# Mutating a minibinder against ribosomal protein bS6

The target is small ribosomal subunit protein bS6 from the Terrabacteria group: MTKYEILYIIRPNIEEEAKKALVERFDSILTDNGAANLESKDWETRKLAYEIQDFREGIYHIVTLEAATDSEALSEFDRLAKINGDILRHMITKVEA

The starting binder is: SNFFFNYLSSFGDAEEAKKAGELFLKEIRKVGKKDPKKGLKMAKELAGMADDYMLIMKALGRENSPKGKALIKVLKEIEPIADELVEKYEELLQ

A model of the two together, with the target as the first chain:
Amino acid sequence: MTKYEILYIIRPNIEEEAKKALVERFDSILTDNGAANLESKDWETRKLAYEIQDFREGIYHIVTLEAATDSEALSEFDRLAKINGDILRHMITKVEA
Amino acid sequence: SNFFFNYLSSFGDAEEAKKAGELFLKEIRKVGKKDPKKGLKMAKELAGMADDYMLIMKALGRENSPKGKALIKVLKEIEPIADELVEKYEELLQ
């Protein structure tokens, strides 16, 4: 089991209910595909270094999890985040070996 | 998308992050030579993700560990270079 950190940035004009549903869905994508010890939190709305899709800020959401290196959790998260129109950017980082 | 940066972040140590960052910068220059608009997009992405990577380490309390400090140093070396490429391609696209 390896520790991972995920940052994803949500468009700032999303409705609160839609944001909650999005976060819950992506948390479920991770846990349904083998992620353990999931911690998921809103962090804050922040200015972007450079605009993304004409947005100059975004809602930062942070997830920490553990998964096996061959787990589908990360690949499934990456695949679905890429096609989600409410996610401006996502980043998956490995927390060392 | 950001296959190179996702690859960069998969290693989790400063030496590999530096190597991956240098390879990504090389790719940006290669692409931007033929297509400055695409080079601009890639340079903005690298700079933004370097900033975001440092931010997540800070938010999760890893910024002051020896590994965290080394990684932040690498990202602080990469980000200004990416910013310079942004300026370069913006000027070329005027």

All structures and binding effects here are computed predictions, not laboratory measurements.

## 1. N6W, D52Q, Y53V

Binder D52, in helix 2, rests against target L7, hydrogen-bonds to Y60 and forms a salt bridge with R89. Its neighbour Y53 covers target M91 and T93, while binder loop residue N6 grazes target D78.

Predicted binding is far weaker than for the starting design, and no reliable bound arrangement emerges. The helix mutations are the likelier culprits, though neither is isolated.

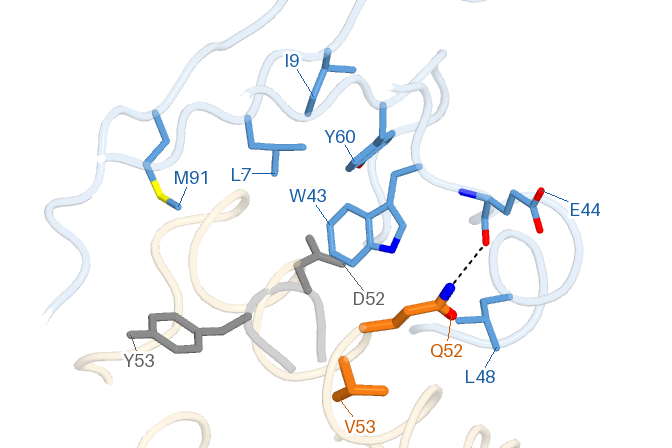
D52Q and Y53V near target L7, Y60 and M91, with old side chains gray, new ones orange and target residues blue. These views use one predicted model apiece and draw its polar contacts as dashes; the text goes by what most predictions agree on, which may be fewer bonds.

## 2. K67Y

K67, in binder helix 3, just reaches target E96. The mutation is predicted to impair binding. Tyrosine finds no lasting partner, and binder I56 loses contact with target E5. The lysine may supply a weak attraction to the glutamate.

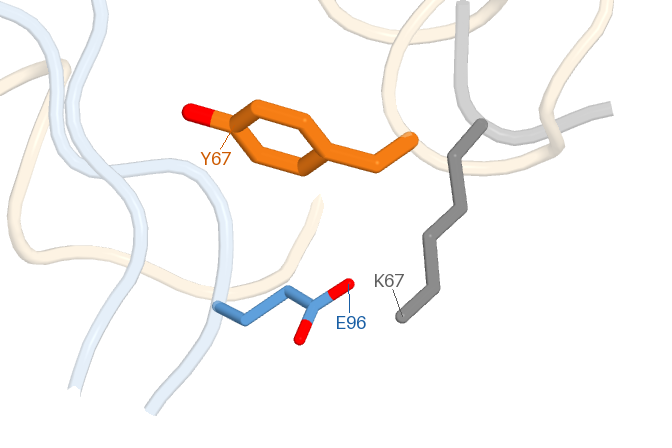
K67Y beside target E96.

## 3. D52E, R62K, D83E

Each mutation preserves charge. Binder D52 engages target L7, Y60 and R89, binder R62 pairs with target E5 and touches V95, and binder D83 hydrogen-bonds to target Y50.

The modelled interaction gets much weaker, and the binder cannot be placed with confidence. Side-chain length and shape apparently matter as well as charge.

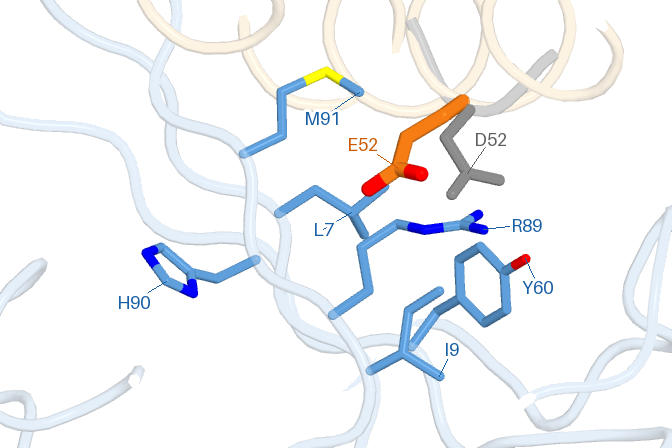
D52E, laid onto the earlier pose, near target L7, Y60 and R89.

## 4. E91K

This candidate reverses the charge of binder E91, a helix 3 residue with no stable target contact. Predicted binding is essentially unchanged. The lysine also stays clear of the target, which probably explains the tolerance.

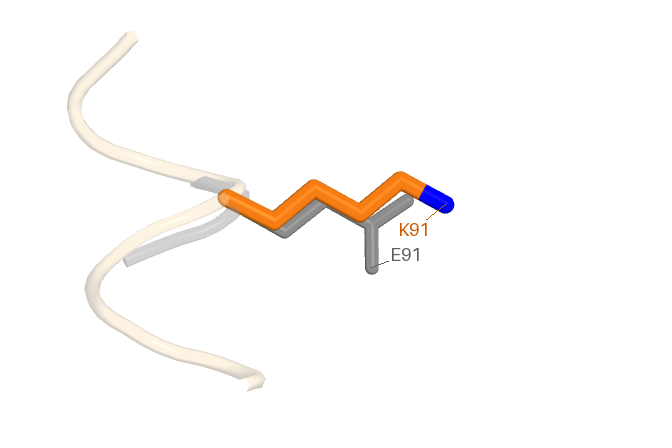
E91K, with no target residue close enough to draw.

## 5. F3M

F3, in the binder's N-terminal loop, has no regular partner on the target. The modelled interaction stays about the same, and methionine finds no partner either.

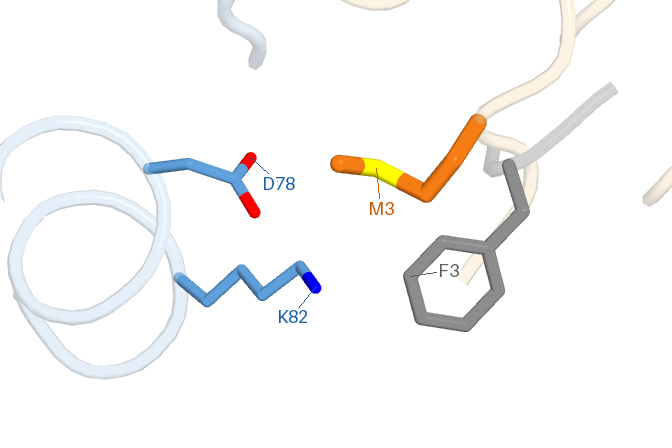
F3M with target D78 and K82.

## 6. D52I

Binder D52, which contacts target L7, Y60 and R89, now changes alone. The candidate is a far poorer predicted binder, with no dependable docking. Isoleucine's side chain cannot form salt bridges or hydrogen bonds, suggesting that the starting interface leans heavily on this polar anchor.

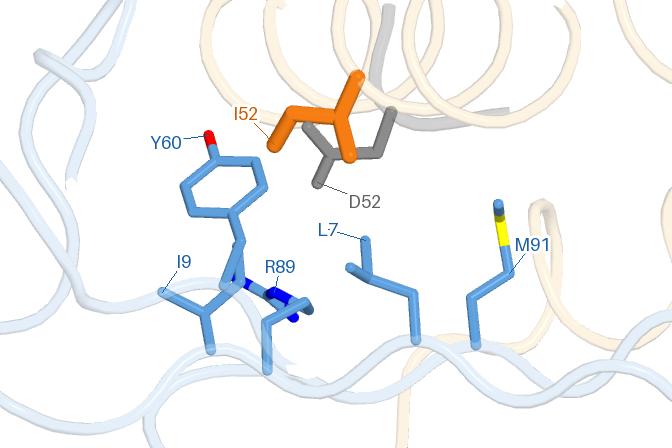
D52I among target L7, Y60 and R89.

## 7. E45D, A47G, D51E

In binder helix 2, E45 forms a salt bridge with target R89, A47 sits against target Y50, and D51 brushes target A49.

Together the mutations are predicted to diminish binding. The shorter D45 hardly reaches R89, G47 loses Y50, and E51 remains marginal. Either loss could contribute, as could glycine's tendency to loosen helices.

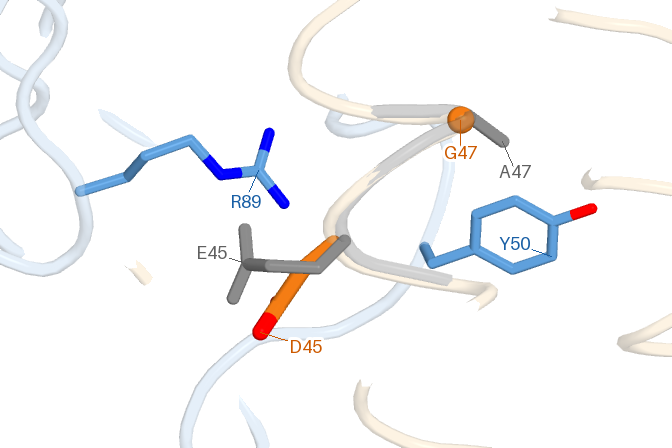
E45D and A47G near target R89 and Y50.

## 8. F3Y, E45R, D52E

Binder E45 and D52 both pair with target R89, while binder F3 has no stable contact. Predicted binding is much weaker, leaving no trustworthy complex to inspect. Plausibly R45 repels R89 while the longer E52 misplaces its carboxylate.

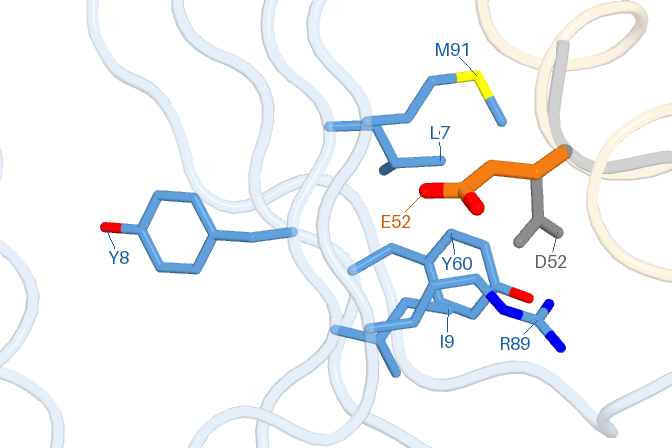
D52E, overlaid on the earlier pose, with target L7, Y60 and R89.

## 9. E45I

Here only binder E45, a salt-bridge partner of target R89, changes. The modelled interaction gets weaker. Isoleucine makes no persistent contact, so the lost charge pair is the likely cost, a smaller one than at binder position 52.

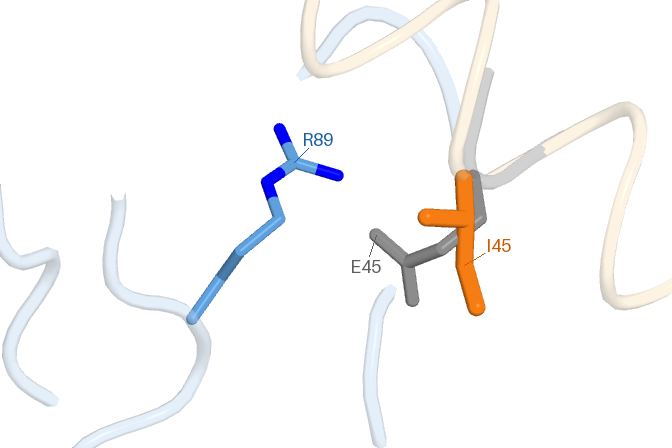
E45I beside target R89.

## 10. F5Y, S10T, D52E

In the binder's loop, F5 has no steady partner and S10 skims target K94. Binder D52 holds target L7, Y60 and R89.

The combination is predicted to impair binding severely, and the binder's placement becomes uncertain. Candidates 3 and 8 share both D52E and this outcome, which implicates the extra methylene without isolating it.

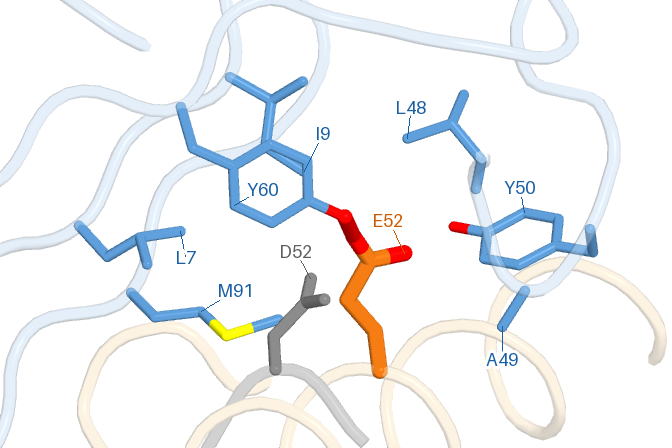
D52E near target L7, I9 and Y60.

## 11. F5H, G48A, M49I

Binder M49 lies against target M91, binder G48 grazes target R89, and binder F5 is unengaged. This is a poorer predicted binder.

H5 gains target K82, but I49 scarcely meets M91, and binder D52 loses its hydrogen bond to target Y60. The loop's gain seemingly fails to offset a worse fit along helix 2.

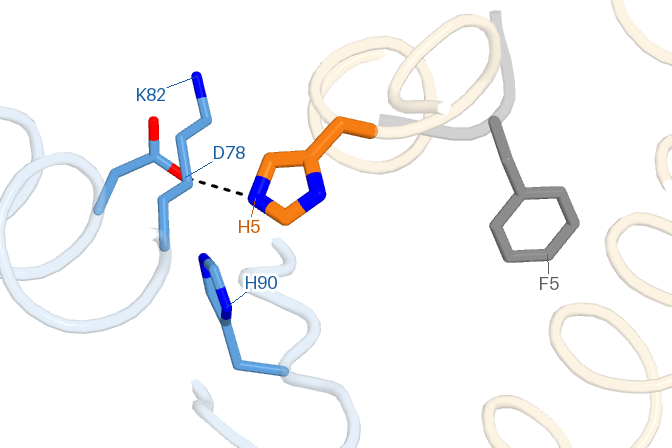
F5H near target D78, K82 and H90, with the old binder laid onto the new pose.

## 12. S9V

Binder loop residue S9 lightly touches target strand residues I92, T93 and K94. Predicted binding hardly moves. Valine keeps those faint contacts, and binder I56 slips off target E5 without evident cost. The starting sequence remains the best design so far.

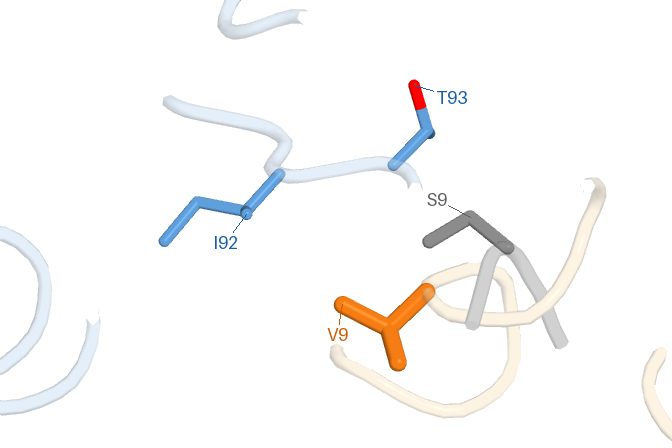
S9V beside target I92 and T93.

## 13. G48N, Y53R, I56M

All three sit in binder helix 2: G48 brushes target R89, Y53 covers target M91 and T93, and I56 contacts target E5, L7 and I62.

Predicted binding is stronger, and all three mutations carry forward in the best design so far.

N48 hydrogen-bonds to the backbone of target Y50 and nestles against Y50 and R89. R53 keeps tyrosine's contacts while adding a salt bridge to target E5. Flexible M56 spreads across target E5, I6, L7 and M91. Elsewhere, binder Y7 settles onto target helix residues L74, S75 and D78, while binder L60 leaves target T64. Adding polar partners while still covering the sheet probably helps, but no single mutation can be credited.

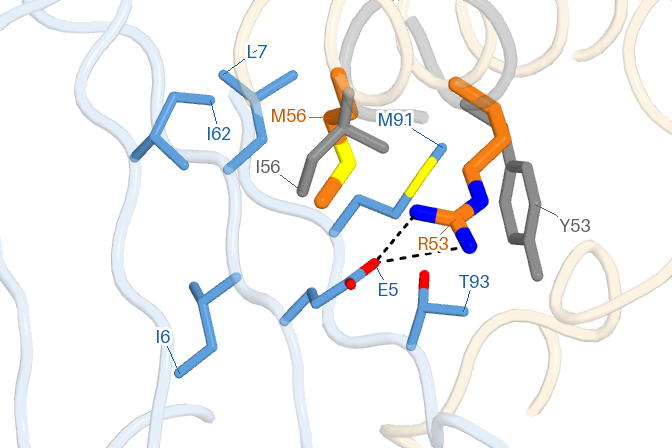
I56M and Y53R against target E5, L7, M91 and T93.

## 14. D52Q, R53T, K58H

Binder D52 and R53 form salt bridges with target R89 and E5, respectively. Binder K58 leans on target W43, near the like-charged target R46.

The modelled interaction is weaker than for candidate 13. Q52 touches target L7, I9 and Y60 and hydrogen-bonds to R89, H58 keeps W43, and T53 merely grazes target M91. Binder Y7 and L8 also lose contacts. The missing salt bridges are a plausible cause.

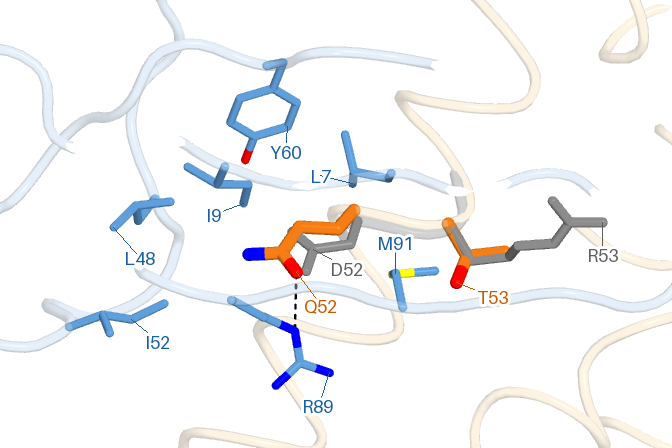
D52Q and R53T near target L7, Y60, R89 and M91.

## 15. G12S

Binder loop residue G12 makes glancing contact with target T93 and K94. The mutation is predicted to improve binding and joins the best design so far.

Serine adds only a faint touch on target E96, and binder D52 loses its hydrogen bond to target Y60. The contacts do not explain the gain.

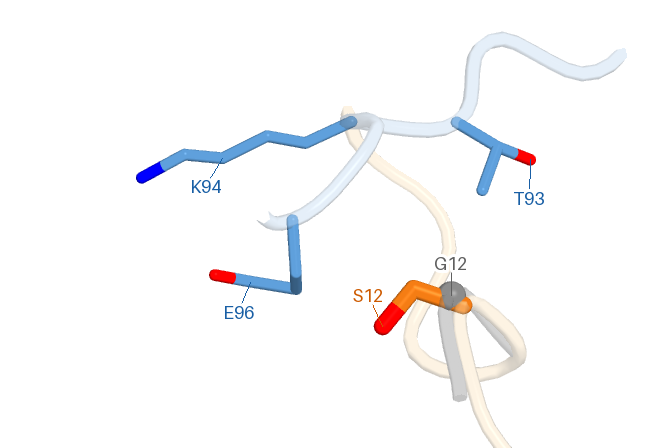
G12S beside target T93, K94 and E96.

## 16. K58L, R62Y, E79Y

Binder K58 rests on target W43, binder R62 pairs with target E5, and binder E79 skims target A49. Predicted binding is far weaker than for candidate 15.

L58 loses W43, Y62 meets E5 through a hydrogen bond instead of a salt bridge, and binder D83 stops packing against target Y50. These losses presumably outweigh Y79 settling on A49 and binder D52 regaining its bond to target Y60.

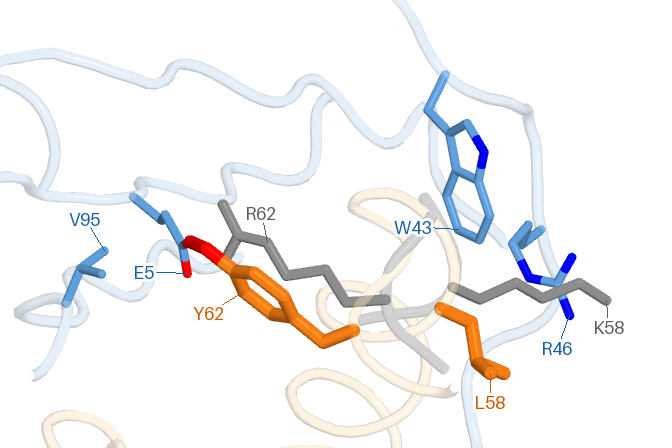
R62Y and K58L with target E5, W43 and R46.

## 17. F5I, D52W, A59Q

Binder F5 now grazes target M91, binder D52 contacts target L7 and R89, and binder A59 meets target W43 and I62. The modelled interaction is about as strong as before.

W52 covers target L7, I9, L48, I52, Y60, R89 and M91 and hydrogen-bonds to Y60, while Q59 adds a hydrogen bond to W43. Binder N48, D51 and L55 lose some packing. Broad burial may compensate for the salt bridge, though the accompanying mutations could also help. None is kept.

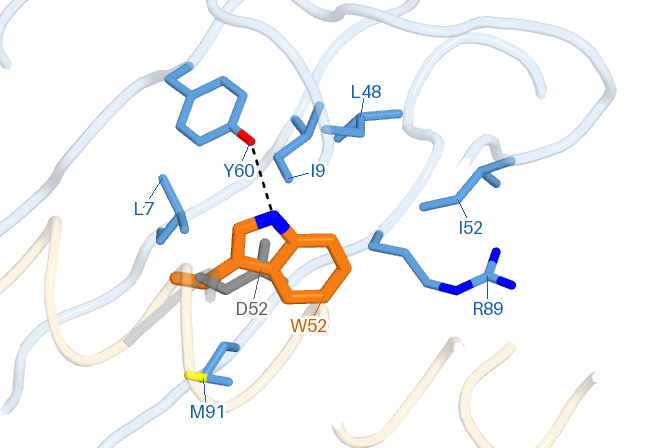
D52W among target L7, I9, L48, Y60 and R89.

## 18. L8V

Binder loop residue L8 tucks against target Y4 and I92. Predicted binding is little changed, and leucine stays. Valine only brushes target L74, I92 and K94, so snug packing here seems dispensable.

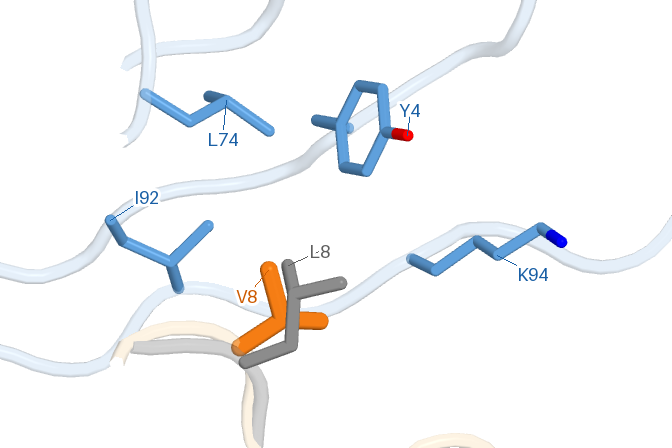
L8V near target Y4, L74, I92 and K94.

## 19. S9M, M49I, D52I

Binder S9 shares a backbone hydrogen bond with target I92 and, like binder M49, touches target M91. Binder D52 engages target L7 and R89.

The mutations are predicted to diminish binding. I49 keeps M91, and I52 contacts target L7, I9, Y60 and M91, but the salt bridge is gone. M9 disengages, and binder Y7 leaves the target helix. Both the lost charge pair and the loosened loop may contribute.

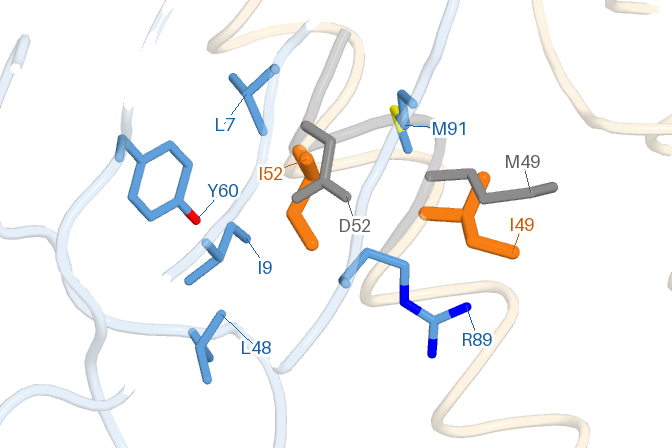
D52I and M49I near target L7, Y60, R89 and M91.

## What the predictions favor

The best design overall is candidate 15, a far better predicted binder than the start, carrying G12S, G48N, Y53R and I56M: SNFFFNYLSSFSDAEEAKKAGELFLKEIRKVGKKDPKKGLKMAKELANMADDRMLMMKALGRENSPKGKALIKVLKEIEPIADELVEKYEELLQ

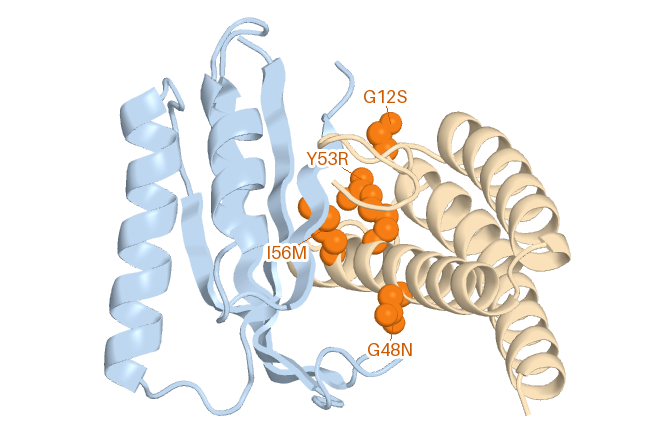
The final complex, with the target pale blue, the binder pale orange and mutated side chains as orange spheres.

Binder helix 2 carries most of the interface. The predictions favor aspartate at position 52, facing target R89. Tryptophan is tolerated there in one combination, whereas every candidate with glutamate, glutamine or isoleucine fares worse. Nonpolar binder residues M49, L55, M56, A59 and L60 cover the target's sheet around L7, W43, I62 and M91, while arginines at binder positions 53 and 62 pair with target E5.

Target Y50 is held by binder K44, A47, D83 and V86, with binder N48 hydrogen-bonding to its backbone. The binder's N-terminal loop adds aromatic Y7 against the target helix and S9 along a strand, and serine is preferred to glycine at position 12 for unclear reasons.

The predictions argue against trading salt bridges for modest hydrophobic contact, assuming that charge-preserving swaps are safe, or putting tyrosine at binder position 67. The single mutations at the unengaged binder positions 3 and 91 bring no predicted benefit.